Q: A lone tryptophan sits in a helix amid the strands and loops of this site on the PRC-barrel protein from Thermoplasmatales archaeon E-plasma. The target sequence, possibly a single domain, is: MIEISNMIDMDIYSEKAMLIGKVSDIIIDLETGAIYGILVRESNPALVDGGAPISIPYRWVKAVGDAILLRKFPSRVRIVTGSPN

The starting design, a 93-residue minibinder, is: SERARELVREMMEAAAAHPDADAVVFWFRIRSEAELEAFVAELERGAAAHGFDPEVAEMPDPEETEVQVRLRPRGGAGSRLPRYYFRHPRDLN

Predicted starting complex, target first:
């Protein structure tokens, strides 16, 4: 079982081995107390518009070891609201 | 749409219930780009009226695109200790 504190700053890779960013925080489901998502404050701008902060649904996680591997991640995450600057 | 308006109202209520959070995060699935556009329009209106700055990210998925919404209180100084809360989209239905 992985302690939540051990996940902070862990690298996250897509299924195509592209670095998405580092774990900044863990998102907890309010009703169950379970891990529900992963916050990345500084994302890879090649994958996420402007390197914007994003949250990754935990159901996308394939494995947690020395790094986090996702079973999938979009080729482009579009930010549809918020400042374009 | 009525679904978009209802979702936005529930998101505002949930975010207001956690005033000590740096942000409240929601995920839900959309069926079409038109549905996303309608939702974003309602969200921007409702967030402005309730004092939140919304950020929406579209996260494509071969089966169904997921949308992430993050609501931050406007003008609020974030605490150093982030408290992020989640509502599954089905919890809003």
């Amino acid at each position: 079982m992985i302690e939540i504190s051990n996940m902070i700053d862990m690298d996250i890779y897509s299924e195509k081995a592209m670095l998405i960013g580092k774990v900044s925080d863990i998102i907890i489901d309010l009703e169950t107390g379970a891990i529900y998502g992963i916050l990345v404050r500084e994302s890879n701008p090649a994958l996420v518009d402007g390197g914007a902060p994003i949250s990754i649904p935990y159901r996308w996680v394939k494995a947690v070891g020395d790094a986090i591997l996702l079973r999938k991640f979009p080729s482009r995450v579009r930010i549809v609201t918020g400042s374009p600057n | 749409s009525e679904r978009a308006r209802e979702l936005v109202r529930e998101m505002m209520e949930a975010a207001a219930a956690h005033p000590d959070a740096d942000a409240v995060v929601f995920w839900f699935r959309i069926r079409s780009e038109a549905e996303l556009e309608a939702f974003v329009a309602e969200l921007e209106r409702g967030a402005a009226a309730h004092g939140f700055d919304p950020e929406v990210a579209e996260m494509p998925d071969p089966e169904e695109t997921e949308v992430q919404v993050r609501l931050r209180p406007r003008g609020g100084a974030g605490s150093r200790l982030p408290r992020y809360y989640f509502r599954h989209p089905r919890d809003l239905n």

How is a swap in the binder judged?

A: Each trial is compared with the parent sequence, the best design so far. All structures and effects on binding are computed, not measured, and reflect how a structure prediction model rates the interface.

Q: What do p.Phe86Gly and p.His88Asp do, in the fourth strand and the following loop?

A: The pair ranks higher and is carried forward. Binder Phe86 lies against target Ile27, whereas Gly86 makes backbone hydrogen bonds with target Ile28 and Leu30. Asp88, like the histidine, bonds to target Tyr36, now through backbone. Removing the ring may let the strands pair, but neither swap is tested alone.

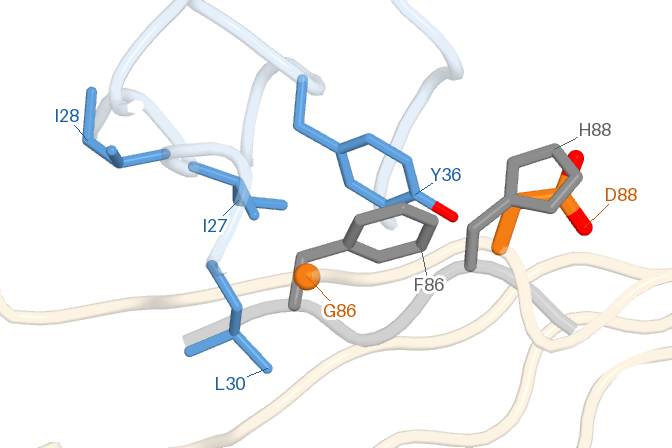
The swaps p.Phe86Gly and p.His88Asp, old side chains gray and new orange, with target Ile27, Ile28, Leu30 and Tyr36 in blue. These views use one predicted model apiece and draw its polar contacts as dashes; the text goes by what most predictions agree on, which may be fewer bonds.

Q: What about p.Ala57Gly in the second strand with p.Tyr84Trp in the fourth?

A: Predicted binding is greatly reduced, and the model cannot place the binder reliably. In the parent sequence, Ala57 only grazes the target, while Tyr84 touches target Asp25, Ile27 and Leu39 and hydrogen-bonds to Ile28 and Arg41. Tryptophan may not fit, or glycine may loosen its strand.

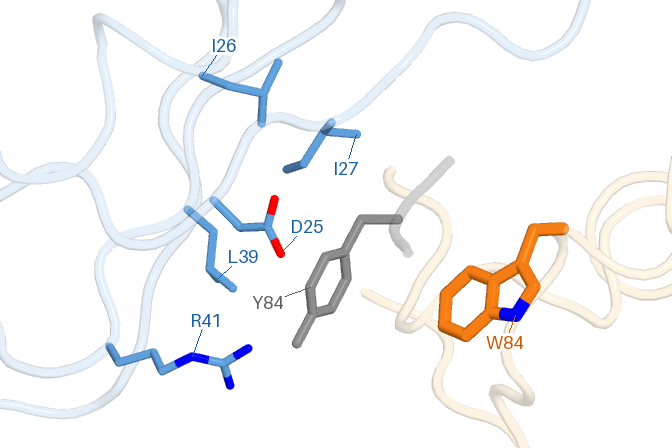
The swap p.Tyr84Trp, overlaid on the parent's pose, with target Asp25, Ile27, Leu39 and Arg41.

Q: And p.Gly86Ser?

A: It ranks lower. Serine touches target Tyr36 but gives up glycine's backbone bonds to target Ile28 and Leu30, and its binder neighbours lose contacts too. Even a small side chain seems to disturb the strand pairing.

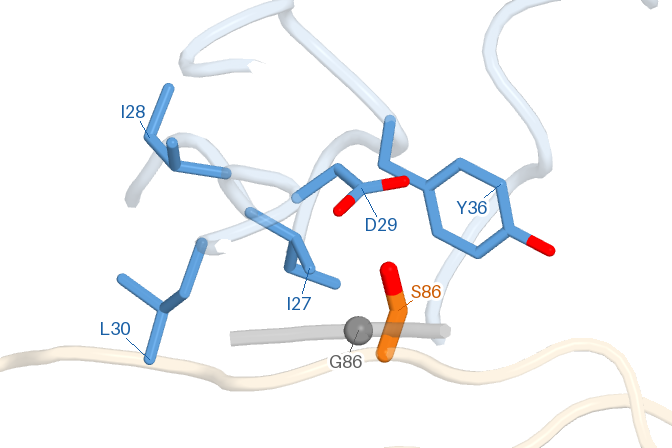
The swap p.Gly86Ser with target Ile28, Leu30 and Tyr36.

Q: How do p.Trp27Val and p.Val56Phe fare, in the first and second strands?

A: They rank far worse, with no dependable pose. In the parent sequence, Trp27 covers target Tyr36 and Ser55 through Pro57, and Val56 pairs with target Val80 and Thr81. Losing a broad ring, crowding a paired strand, or both could be responsible.

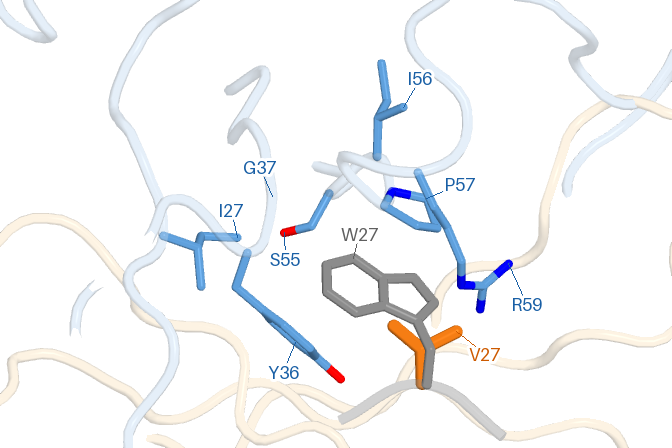
The swap p.Trp27Val, overlaid on the parent's pose, with target Tyr36, Ser55, Ile56 and Pro57.

Q: What does p.Glu55Leu do in the second strand?

A: It is computed to be favorable and joins the parent sequence. Glutamate scarcely reaches target Thr81, while leucine rests on target Gly82. Binder Arg70 and Arg72 also gain bonds to the backbone of the target's tail, which may settle more easily beside an uncharged residue.

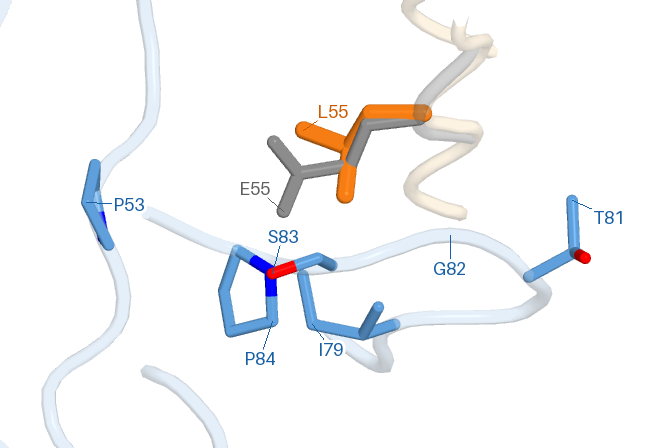
The swap p.Glu55Leu with target Pro53, Thr81 and Gly82.

Q: And p.Phe26Leu, in the first strand?

A: Predicted binding is reduced. Both residues only brush target Tyr36, so direct contacts do not explain it. Binder Gln68 loses a hydrogen bond to target Ser55, perhaps through a shift in the binder's sheet.

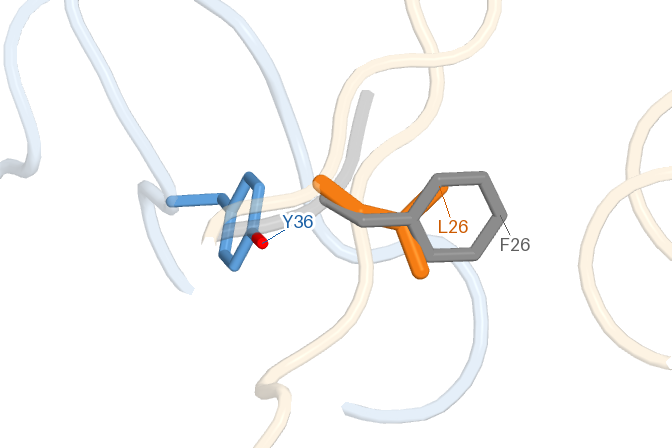
The swap p.Phe26Leu with target Tyr36.

Q: What happens with p.Met59Phe, in the second strand?

A: The design is more likely to bind, by the model, and the swap stays. Phenylalanine keeps methionine's contacts with target Trp60, Pro74 and Val77 and adds Ile54 and Phe73. A rigid ring probably fills this partly aromatic pocket better. Binder Trp27 shifts its contacts too, reaching target Trp60.

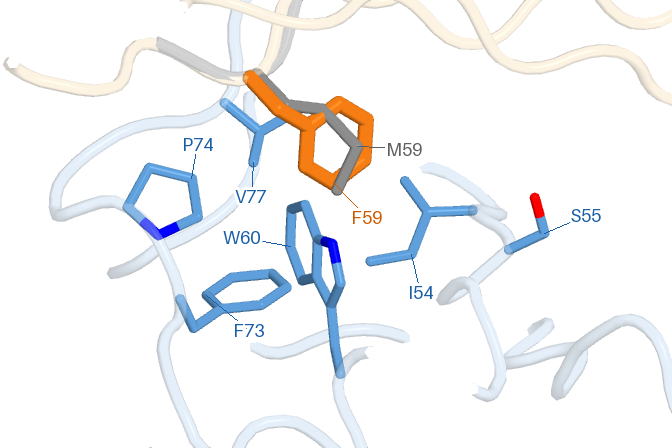
The swap p.Met59Phe with target Ile54, Trp60, Phe73, Pro74 and Val77.

Q: How about p.Arg70Met in the third strand with p.Tyr85Leu in the fourth?

A: Predicted binding is improved, and both are kept. Position 70 trades a bond to the backbone of target Ser83 for nonpolar contact with target Leu39. Leu85 still touches target Ile28 but lacks tyrosine's contact with Leu30, and binder Tyr84 regains target Asp25 and Arg41. The credit cannot be divided between the swaps.

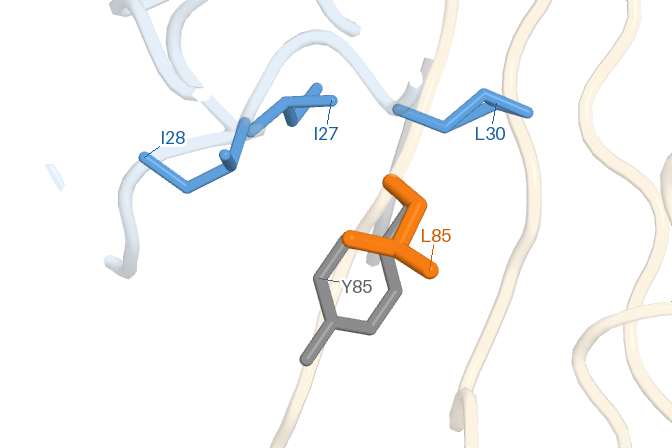
The swap p.Tyr85Leu with target Ile27, Ile28 and Leu30.

Q: And p.Phe59Ala with p.Leu85Trp?

A: This trial ranks worse. Of the pocket around binder Phe59, alanine reaches only target Pro74. Trp85 extends beyond target Ile28 to Asp29 and Leu30, so the emptied pocket is the likelier cause, though the swaps are not separated.

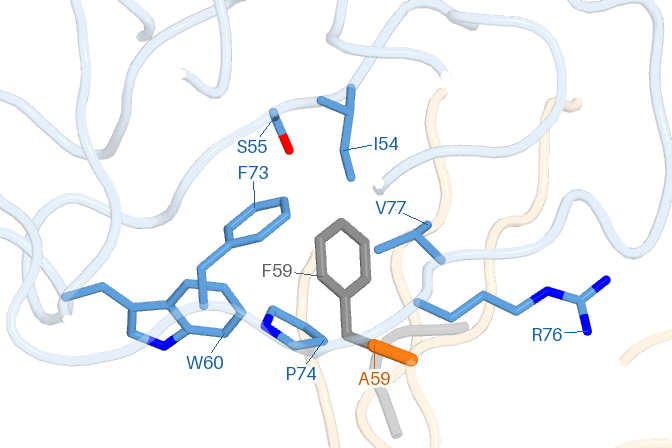
The swap p.Phe59Ala with target Ile54, Trp60, Phe73, Pro74 and Val77.

Q: What of p.Glu58Asp in the second strand and p.Asp61Glu in the next loop?

A: Together they are computed to be unfavorable. Asp58 keeps the backbone bond and salt bridge to target Arg78, and position 61 stays marginal. Binder Arg90 loses its salt bridge to target Glu31, but the local contacts offer no clear explanation.

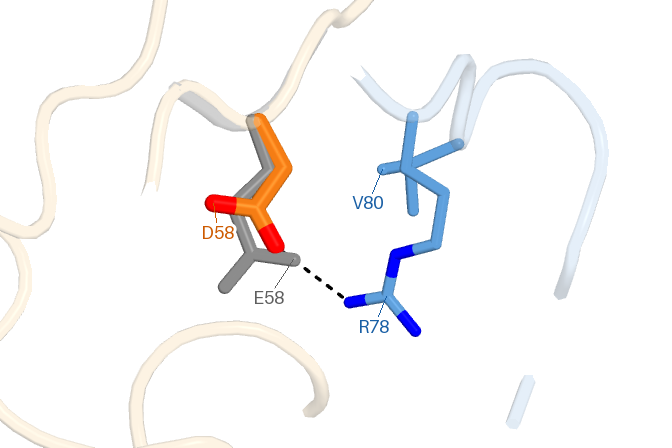
The swap p.Glu58Asp with target Arg78 and Val80.

Q: How do p.Val25Tyr and p.Glu66Gln do, in the first and third strands?

A: They rank lower. Tyrosine adds target Leu39 and Ser55 to valine's contact with Ile27, while glutamine turns a salt bridge with target Arg59 into a hydrogen bond. The lost charge or the added bulk may outweigh the extra contact.

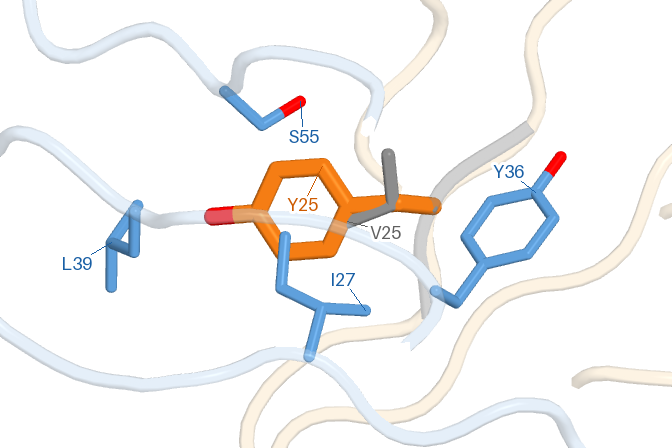
The swap p.Val25Tyr with target Ile27, Leu39 and Ser55.

Q: And p.Glu66Asp alone?

A: Predicted binding is essentially unchanged, so the parent sequence keeps Glu66. Aspartate leaves target Arg59 for a salt bridge with Lys72 and contact with Trp60. Binder Asp88 takes over target Arg59, which may compensate.

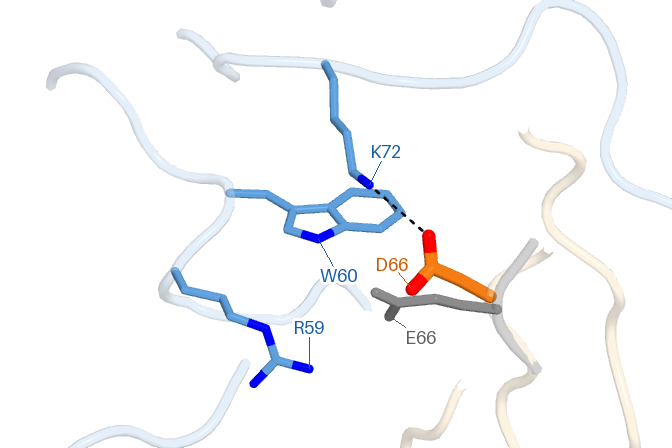
The swap p.Glu66Asp with target Arg59, Trp60 and Lys72.

Q: What does p.Gly86Phe do?

A: The design is less likely to bind, by the model. The restored ring touches target Tyr36, the backbone bonds to target Ile28 and Leu30 disappear, and binder Trp27 loses its hold on Tyr36. Since Asp88 remains, this supports a benefit from glycine itself.

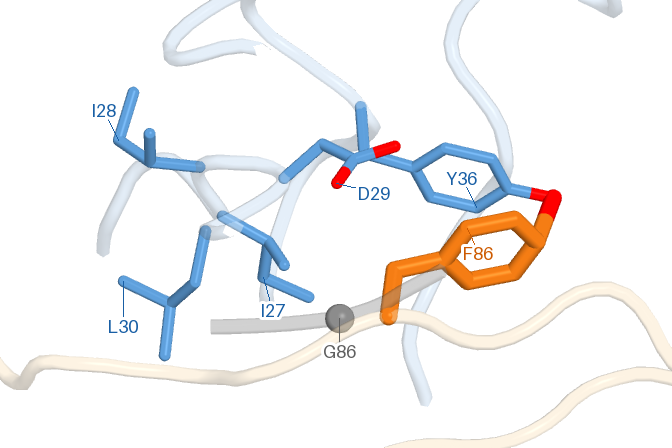
The swap p.Gly86Phe with target Ile28, Leu30 and Tyr36.

Q: And p.Val56Asn?

A: It ranks far lower. Asparagine keeps valine's backbone bonds to target Val80 and Thr81 and touches both, so the contacts do not explain the drop. Valine's nonpolar surface and preference for strands may be what is missing.

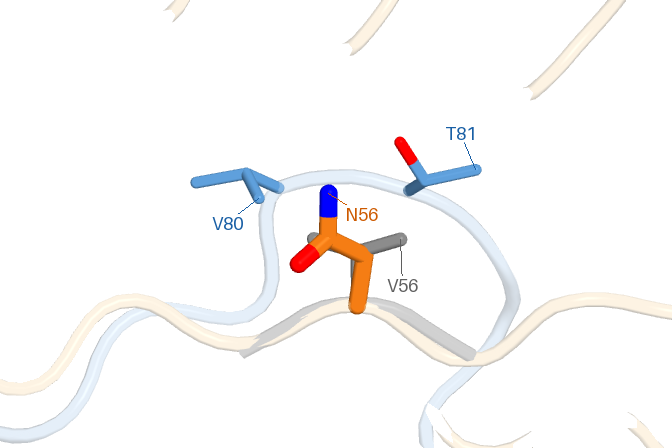
The swap p.Val56Asn with target Val80 and Thr81.

Q: What about p.Pro54Ser, in the second strand, with p.Tyr84Arg?

A: They are computed to be strongly unfavorable. Position 54 hardly meets the target either way. Arg84 merely skims target Ile28 and Leu30, losing tyrosine's packing and hydrogen bonds, and binder Trp27 loses bonds as well. That points to the missing tyrosine without isolating it.

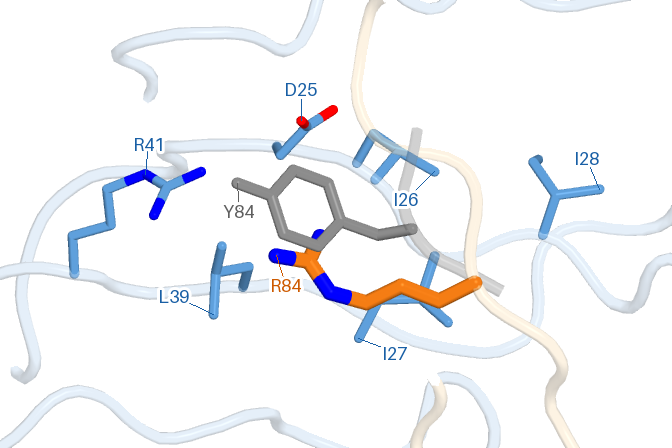
The swap p.Tyr84Arg with target Asp25, Ile27, Ile28, Leu39 and Arg41.

Q: And p.Val56Lys with p.Glu58Tyr?

A: Predicted binding is sharply reduced. Lys56 holds target Val80 but loses the backbone bond to Thr81. Tyr58 still pairs with target Arg78 but cannot form glutamate's salt bridge. Weaker strand pairing and a more positive surface near that arginine could both contribute.

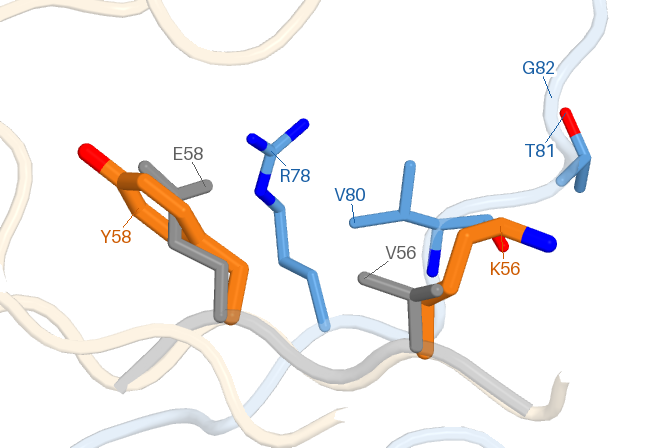
The swaps p.Val56Lys and p.Glu58Tyr with target Arg78, Val80 and Thr81.

Q: Which design is best overall?

A: The one carrying p.Glu55Leu, p.Met59Phe, p.Arg70Met, p.Tyr85Leu, p.Phe86Gly and p.His88Asp. It ranks far higher than the start, with a confidently predicted interface. Its sequence is: SERARELVREMMEAAAAHPDADAVVFWFRIRSEAELEAFVAELERGAAAHGFDPLVAEFPDPEETEVQVMLRPRGGAGSRLPRYLGRDPRDLN

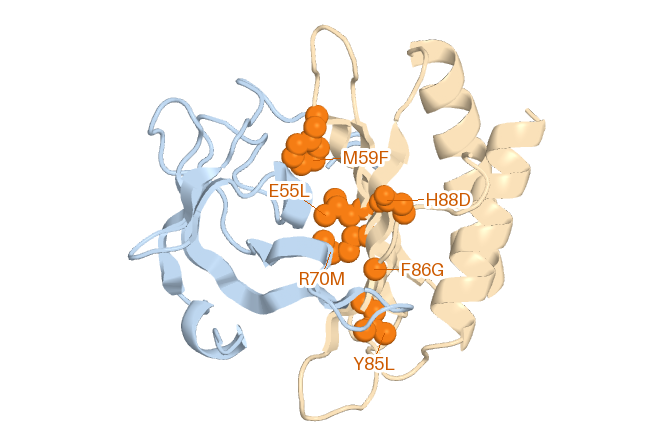
The final complex, target pale blue and binder pale orange, with side chains that differ from the start as orange spheres.

Q: What does this target want from a binder?

A: The predictions favor two strands pairing with its backbone: binder Val56 and Glu58 along target Arg78 to Thr81, and binder Tyr84 and Gly86 along target Ile28 to Leu30. Single swaps support glycine at binder position 86, valine at 56, leucine at 55, phenylalanine at 26, and an aromatic ring at 59 in the pocket by target Trp60.

Less certainly, paired swaps favor keeping the binder's Trp27 and Tyr84 rings, nonpolar residues at 70 and 85, and Glu58 facing target Arg78. Either acid serves at binder position 66. The predictions disfavor a side chain at 86, a polar residue at 56, and probably a small one at 59, even when the variant gains contacts elsewhere.